Side-chain swaps in a nanobody designed against an antibiotic biosynthesis monooxygenase

The target is an antibiotic biosynthesis monooxygenase from Erythrobacteraceae.

Target sequence: MIVVIGSFRIPPSMVDVMRPVMEAMMNGSRAEEGCIEYTYALDAFDPGLVRVIEKWRDKQALEAHLRTVHIAEWRAQCSALAVSDRELTGYETKDDGFHF

Starting nanobody, numbered sequentially along the chain: EVQLVESGGGLVQAGESLRLSCAASGSISKYNIMGWYRQPPGKQREGVAAINIDDDTAYAESVKGRFAISKANAKNTVYLQMNSLRPEDTAVYYCKVLDVIRAYWGQGTQVTVSS

In silico complex, binder last:
Amino acid sequence: MIVVIGSFRIPPSMVDVMRPVMEAMMNGSRAEEGCIEYTYALDAFDPGLVRVIEKWRDKQALEAHLRTVHIAEWRAQCSALAVSDRELTGYETKDDGFHF
Amino acid sequence: EVQLVESGGGLVQAGESLRLSCAASGSISKYNIMGWYRQPPGKQREGVAAINIDDDTAYAESVKGRFAISKANAKNTVYLQMNSLRPEDTAVYYCKVLDVIRAYWGQGTQVTVSS
Repeated sequence: MIVVIGSFRIPPSMVDVMRPVMEAMMNGSRAEEGCIEYTYALDAFDPGLVRVIEKWRDKQALEAHLRTVHIAEWRAQCSALAVSDRELTGYETKDDGFHF
Repeated sequence: EVQLVESGGGLVQAGESLRLSCAASGSISKYNIMGWYRQPPGKQREGVAAINIDDDTAYAESVKGRFAISKANAKNTVYLQMNSLRPEDTAVYYCKVLDVIRAYWGQGTQVTVSS
């Protein structure tokens, strides 16, 4: 399983404009066969910071995701809407983890 | 507000080609990204191809190498060349233009590929 964790910034004044854009990206990604989880979450204490959580079945599913039409649309919208400081890290897991 | 009209759909045999056209009512040169979607019978609409303002392209894995998107800004038209068609390419094909956050859609054109 591949887990992606990261963040990006949007101008705090643009959060409401970006909601439907983020929703479309999440919905497109969640419809992909290899997508287990795809979530954008607003940080409770840092206005304009968006936390990213993704889970993919395998590396091939993530690579296919990066070539999708909705990724191309997302990138075009991010450029137009001054999205910045994007930082994403992928981790390959060996199991489903453990519960607390 | 832009209006989009798709054309070029029809009935073809597997292995044949079709070229879809999307005529826009206004200039397409200002839109950040344009593309084609399709809705197969009984399935959700899915992205097929996209082209951005810099002519970079993206394709669904199922069509990569067989389909090619292009645009002619002078004609306000976006094209989808569909080669080596398969029965699973049967769908209503929609043109889409995305102006930052606002999407404009055409009415669709039917493509049917018989085996």

All structures and effects on binding are a computational model's best guesses, not measurements.

The I101T variant's affinity for the target is estimated to be close to that of the parent, the best design so far, which here is the starting nanobody. Ile101, in the binder's CDR3 loop, rests against the target's Val17 and Val21. The smaller, more polar threonine keeps Val21 and exchanges Val17 for Leu81. One nonpolar contact seems to stand in for another, and the parent stays unchanged.

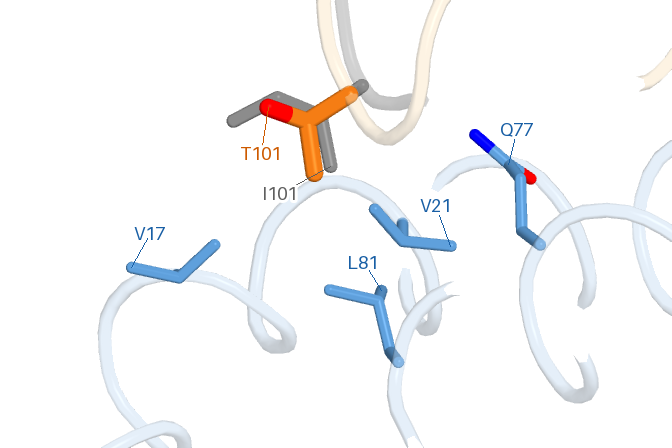
I101T beside target Val17, Val21, Gln77 and Leu81, with the old side chain in gray, the new one in orange and target residues in blue. Only one of the repeated predictions is pictured each time, with dashes for its possible hydrogen bonds; the text goes by what most predictions agree on, which may be fewer bonds.

The model estimates that N32L+I101G boosts binding. In CDR1, Asn32 only grazes the target's Ala76 and Ala80, whereas leucine settles against both and against Gln77, a reasonable match for a helix face rich in small nonpolar side chains. Gly101 gives up the contacts with Val17 and Val21 and hydrogen bonds to Gln77 through its backbone. Nearby, the binder's Asp99 gains a backbone hydrogen bond to Gln77 and Val100 loses its own, suggesting that CDR3 shifts. This comparison cannot divide the credit between the swaps, and both enter the new parent.

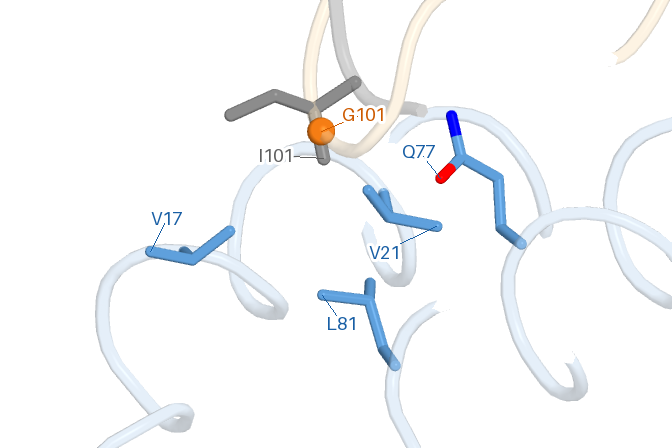
I101G with target Val17, Val21, Gln77 and Leu81.

G101I pushes predicted binding sharply downward. Restoring isoleucine while keeping Leu32 leaves the model unable to place the binder reliably, so there are no new contacts to compare with the glycine's backbone bond to Gln77. Isoleucine is accommodated in the starting design, so its effect depends on context. With Leu32 present, the loop may need the small size or backbone freedom of glycine. Gly101 stays.

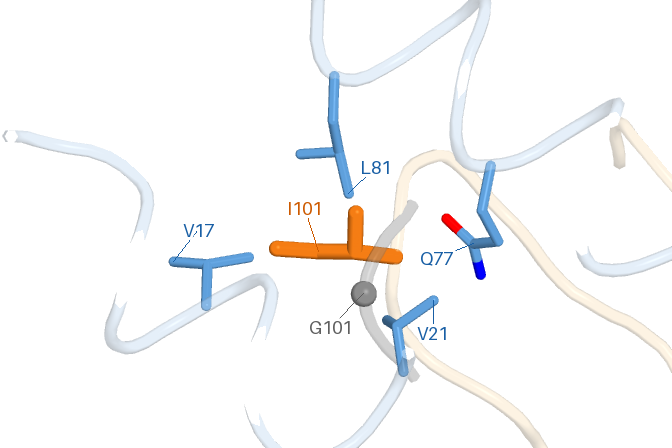
G101I, superimposed on the parent's pose, with target Val17, Val21, Gln77 and Leu81.

The Y59E+V100L variant is predicted to bind the target far less tightly than the parent. The binder's Tyr59, in CDR2, lies at the edge of the target's Arg67 and Val69, while Val100 in CDR3 covers Ala80 and Leu81. Glutamate might seem a good partner for the arginine, and leucine preserves nonpolar character, yet no dependable complex emerges. The added charge or the longer side chain could be responsible, and neither swap is kept.

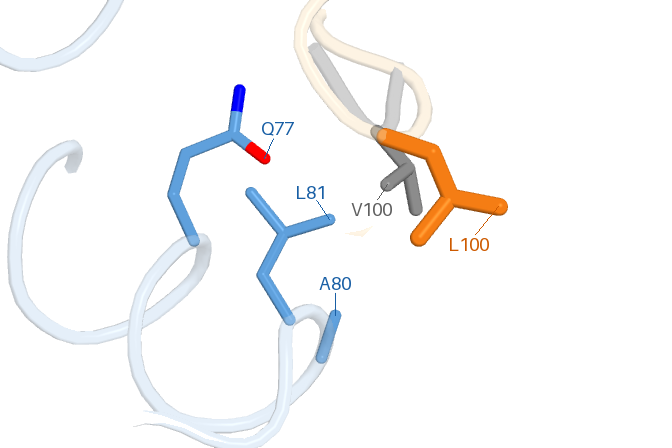
V100L with target Gln77, Ala80 and Leu81.

Y59L is expected to leave the interaction with the target essentially alone. Leucine loses the tyrosine's faint contact with Val69 and still only brushes Arg67. The aromatic ring and hydroxyl at this peripheral position therefore appear to contribute little. With nothing gained, the parent retains Tyr59.

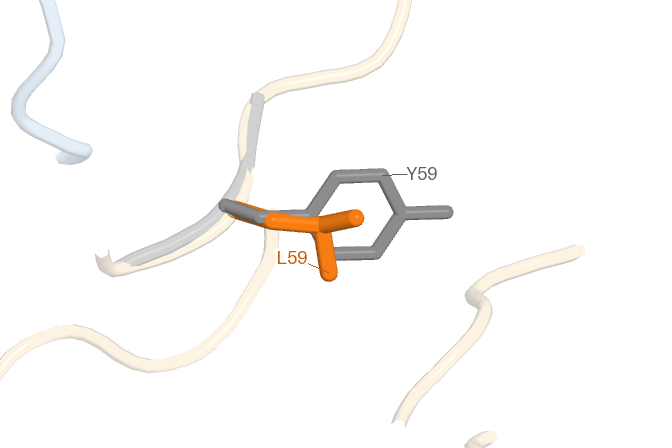
Y59L, with no target residue near enough to be drawn.

L98H yields a binder that is predicted to grip the target much more firmly than the parent does. Leu98, in CDR3, lies against the target's Glu73 and Gln77 but cannot hydrogen bond through its side chain. Histidine stays in close contact with Glu73 and forms hydrogen bonds to both residues. The binder's Lys96 also comes to rest against Glu73, adding to its existing salt bridge. The likely explanation is that a ring able to donate and accept hydrogen bonds suits this polar patch better than a hydrocarbon does. His98 is carried forward.

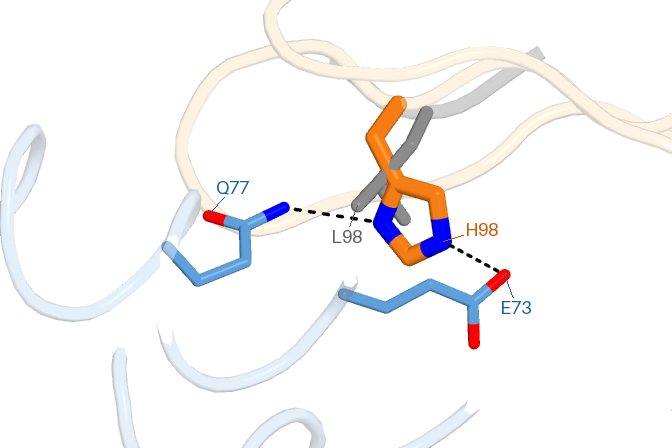
L98H with target Glu73 and Gln77.

The G101T variant's affinity is estimated to be far below that of the new parent. Glycine's backbone bonds to the target's Gln77, but with threonine the binding arrangement becomes uncertain. The same residue makes little difference when it replaces isoleucine in the starting design. This supports the inference that the rearranged CDR3 has little tolerance for a branched side chain here, whether polar or not, and Gly101 is retained.

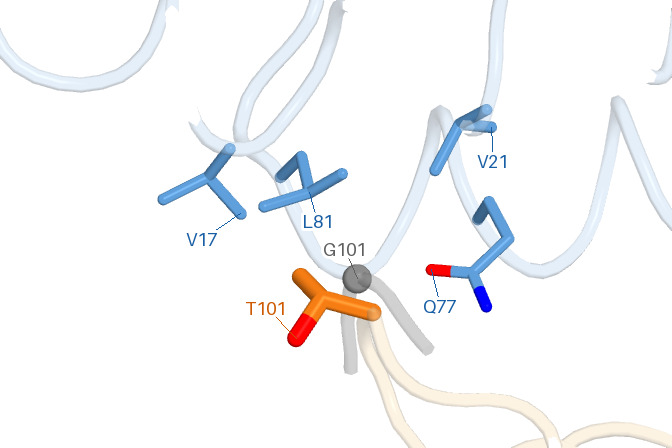
G101T, superimposed on the parent's pose, with target Val17, Val21, Gln77 and Leu81.

The model estimates that K96F greatly diminishes binding. Lys96, at the base of the binder's CDR3, lies against the target's Glu73 and forms a salt bridge with it. Phenylalanine removes the positive charge and puts a bulky, nonpolar ring in its place, and the variant finds no convincing fit. Because this swap is made alone, it points directly to the importance of the lysine, probably as a partner for the carboxylate. The parent is unchanged.

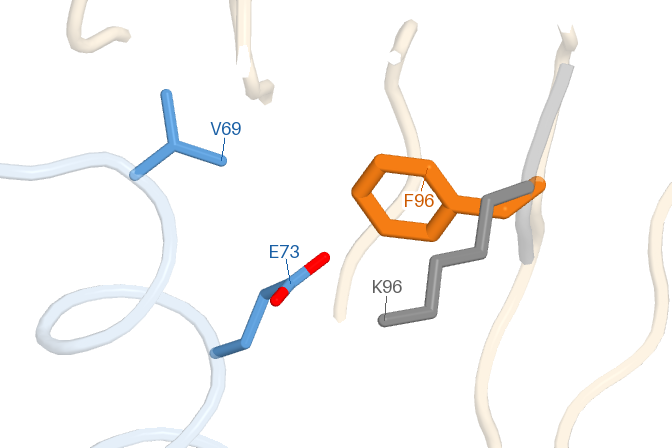
K96F, superimposed on the parent's pose, with target Val69 and Glu73.

L32Y+I33V+V100L drives predicted binding steeply downward. All three binder positions lie along one target helix, with Leu32 on Ala76, Gln77 and Ala80, Ile33 on Ala72, Glu73 and Ala76, and Val100 on Ala80 and Leu81. The swaps enlarge the outer two side chains and shorten the middle one, which may spoil a close fit to the helix. The modelled complex is too uncertain to single out a cause, and all three are dropped.

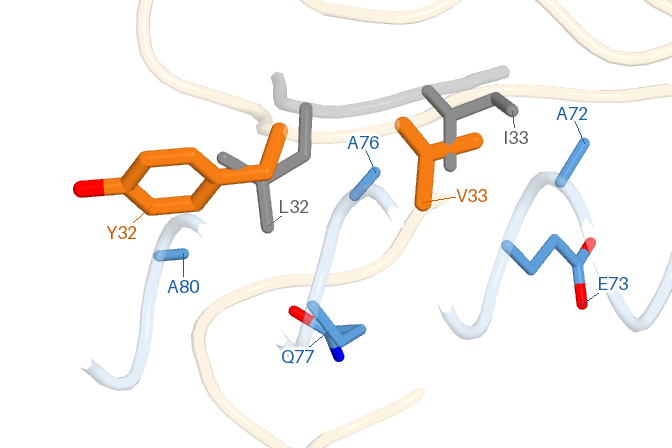
I33V and L32Y with target Ala72, Glu73, Ala76, Gln77 and Ala80.

The I33V+Y59D+K96F variant is predicted to bind much more weakly than the parent. It trims the binder's side chain over Ala72, Glu73 and Ala76, puts an acid at the margin near Arg67, and removes the salt bridge partner of Glu73. No reliable placement results. K96F causes a large predicted loss by itself, so this variant says little about the other two swaps, and none is adopted.

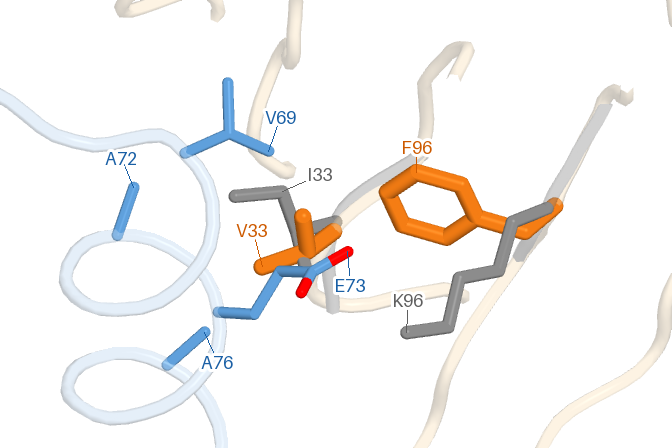
I33V and K96F, superimposed on the parent's pose, with target Val69, Ala72, Glu73 and Ala76.

H98K+V100Y+R102T is expected to weaken the interaction severely. In the parent's CDR3, His98 hydrogen bonds to the target's Glu73 and Gln77, Val100 sits on Ala80 and Leu81, and Arg102 just reaches Gln77. Lysine could in principle pair with Glu73, but it lacks the histidine's geometry and would add a positive charge near Lys96. Tyrosine is also much larger than valine. With no trustworthy structure these explanations remain conjecture, and the parent stands.

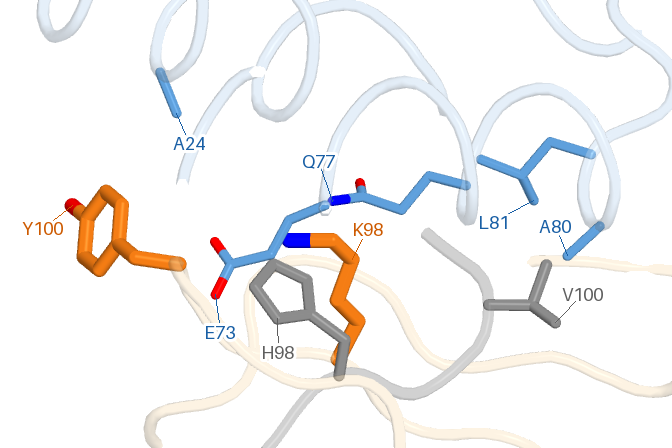
H98K and V100Y with target Ala24, Glu73, Gln77, Ala80 and Leu81.

Y59L+G101S yields a binder with a far looser predicted grip than the parent's. The model no longer settles on a complex, so the fate of the Gly101 backbone bond to the target's Gln77 is unknown. Since Y59L alone is about neutral in an earlier parent, serine is the likelier cause, which would mean that even a small side chain disturbs this part of CDR3. Neither swap is retained.

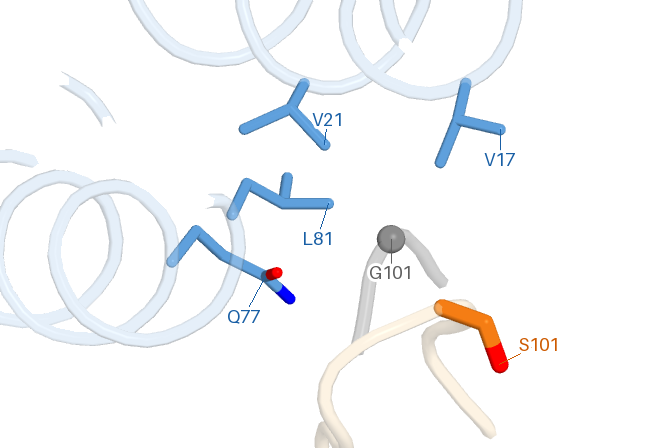
G101S, superimposed on the parent's pose, with target Val17, Val21, Gln77 and Leu81.

The I33P+A58L+G101P variant's affinity is estimated to be much lower than the parent's. Proline restricts the backbone and has no amide hydrogen, and here it replaces both the isoleucine on the target's Ala72, Glu73 and Ala76 and the glycine bonded to Gln77. In CDR2, leucine adds considerable bulk where Ala58 skims Arg67, Thr68, Val69 and Ala72. Any of these changes could explain why the binder cannot be positioned with confidence, and all are discarded.

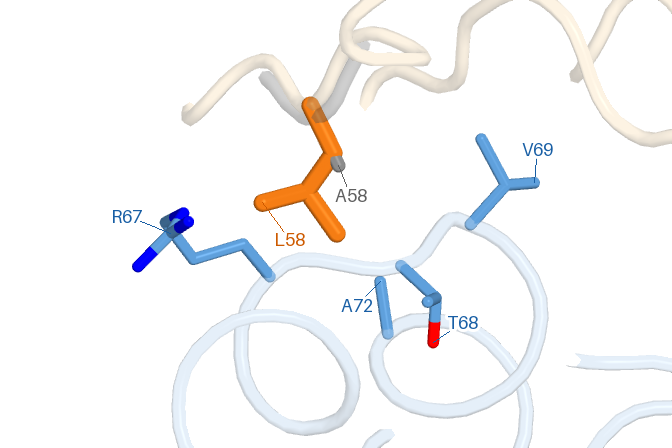
A58L, superimposed on the parent's pose, with target Arg67, Thr68, Val69 and Ala72.

The model estimates that A58T+D99L+R102L improves binding. Threonine turns the light contacts of Ala58 into firm packing on the target's Val69 and Ala72, plausibly by filling a small gap. In CDR3, Leu99 preserves the backbone hydrogen bond that Asp99 makes to Gln77, and Leu102 forms one where Arg102 has only a glancing contact. Because these bonds use the main chain, the leucines may act through loop shape rather than direct packing. No swap is isolated, and all three pass into the new parent.

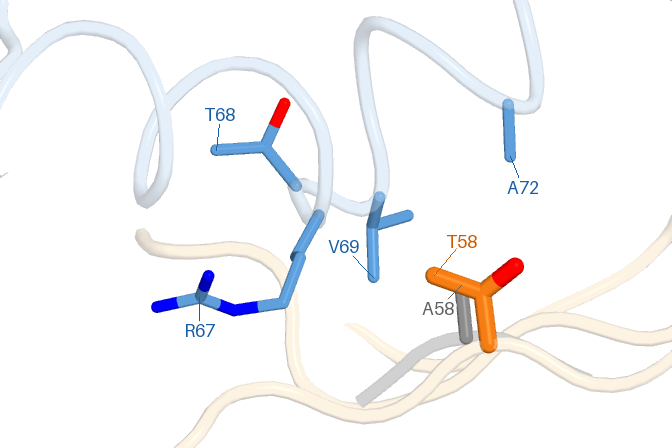
A58T with target Arg67, Thr68, Val69 and Ala72.

I33W+K96L sends predicted binding far downward. Both binder positions contact the target's Glu73 in the parent. Tryptophan may be too large for the space that Ile33 fills over Ala72 and Ala76, and leucine cannot make the lysine's salt bridge. The uncertain complex does not separate these effects, although the result agrees with the earlier loss on replacing Lys96. The parent is kept.

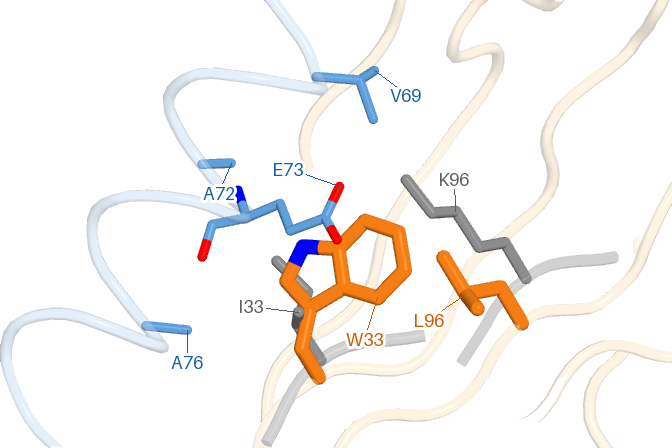
I33W and K96L with target Val69, Ala72, Glu73 and Ala76.

The A50G+K96Q variant is predicted to hold the target far less tightly than the parent. The binder's Ala50, in CDR2, makes only marginal contact with the target's Val69, though glycine could loosen the local backbone. Glutamine at position 96 can hydrogen bond but offers Glu73 no countercharge. The absence of a credible complex suggests that polarity alone does not substitute for lysine, with the caveat that A50G may contribute. Both swaps are set aside.

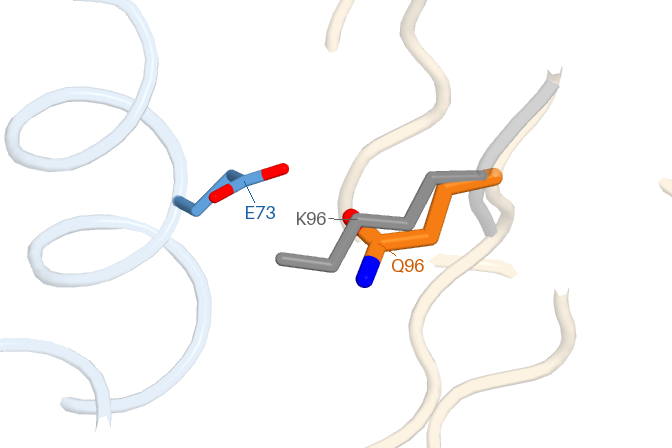
K96Q, superimposed on the parent's pose, with target Glu73.

H98V+G101A is expected to weaken the interaction greatly. Val98 still lies against the target's Glu73 and Gln77 but lacks the histidine's hydrogen bonds, much as leucine does in earlier designs. Ala101 keeps the backbone bond to Gln77 and even adds contact with Leu81. The lost hydrogen bonds are the most visible explanation, although a cost from replacing glycine cannot be excluded. The extra nonpolar contact does not compensate, and the parent remains.

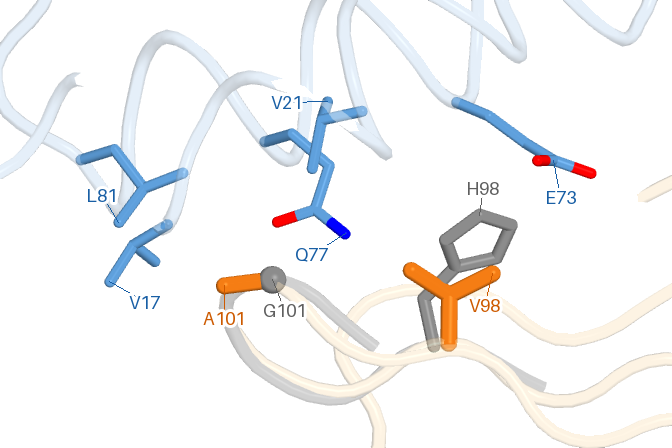
G101A and H98V with target Val17, Val21, Glu73, Gln77 and Leu81.

T58S+K96R+G101P yields a binder that is predicted to grip much less firmly than the parent. Serine removes a methyl group from the side chain that rests on the target's Val69 and Ala72. Arginine keeps a positive charge for Glu73 but changes its shape and reach, and proline stiffens the backbone that bonds to Gln77. The model cannot place this variant reliably. Given the sensitivity of position 101, the result does not show whether arginine alone would be tolerated, and no swap is kept.

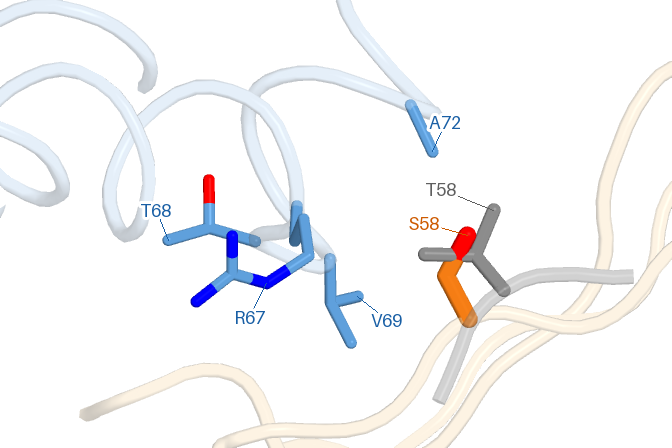
T58S with target Arg67, Thr68, Val69 and Ala72.

The best design overall is N32L+A58T+L98H+D99L+I101G+R102L. Its interface is modelled with confidence, and its predicted binding is far stronger than that of the starting nanobody.

Final sequence: EVQLVESGGGLVQAGESLRLSCAASGSISKYLIMGWYRQPPGKQREGVAAINIDDDTTYAESVKGRFAISKANAKNTVYLQMNSLRPEDTAVYYCKVHLVGLAYWGQGTQVTVSS

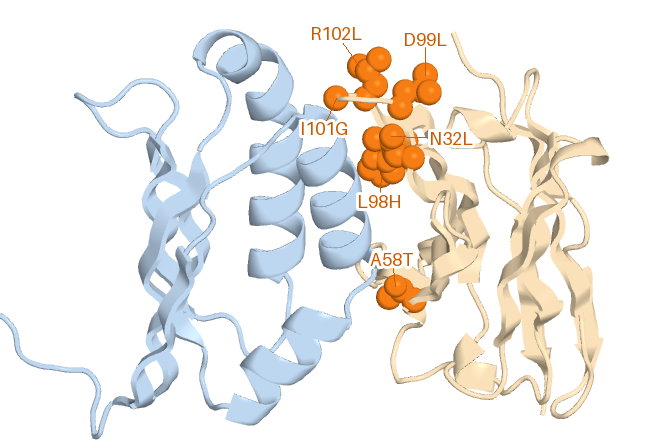
The final complex, with the target in pale blue, the binder in pale orange and the side chains that differ from the start as orange spheres.

The predictions favor a binder that meets the target's Glu73 and Gln77 with polar partners and covers the surrounding helix with medium-sized, mostly nonpolar side chains. Glu73 takes a salt bridge from the binder's Lys96 and hydrogen bonds from His98 and the framework residue Tyr37. Gln77 bonds to His98 and to the backbone of Leu99, Gly101 and Leu102. Around this center, the binder's Leu32, Ile33, Thr58 and Val100 cover the target's Val69, Ala72, Ala76, Ala80 and Leu81. At the edge, the binder's Glu61 pairs with the target's Arg67 while its Lys64 places a like charge nearby, but these two positions and Tyr37 are untested.

The best-supported preferences are lysine at binder position 96, a hydrogen-bonding histidine at 98 and, once Leu32 is present, glycine at 101, whereas position 59 accepts either tyrosine or leucine. The predictions argue against removing the charge at 96, placing a purely nonpolar residue at 98 or adding a side chain at 101. Larger residues at 32, 33 and 100, acids at 59 and prolines in the contacting loops also appear unfavorable, though that evidence comes only from combined swaps.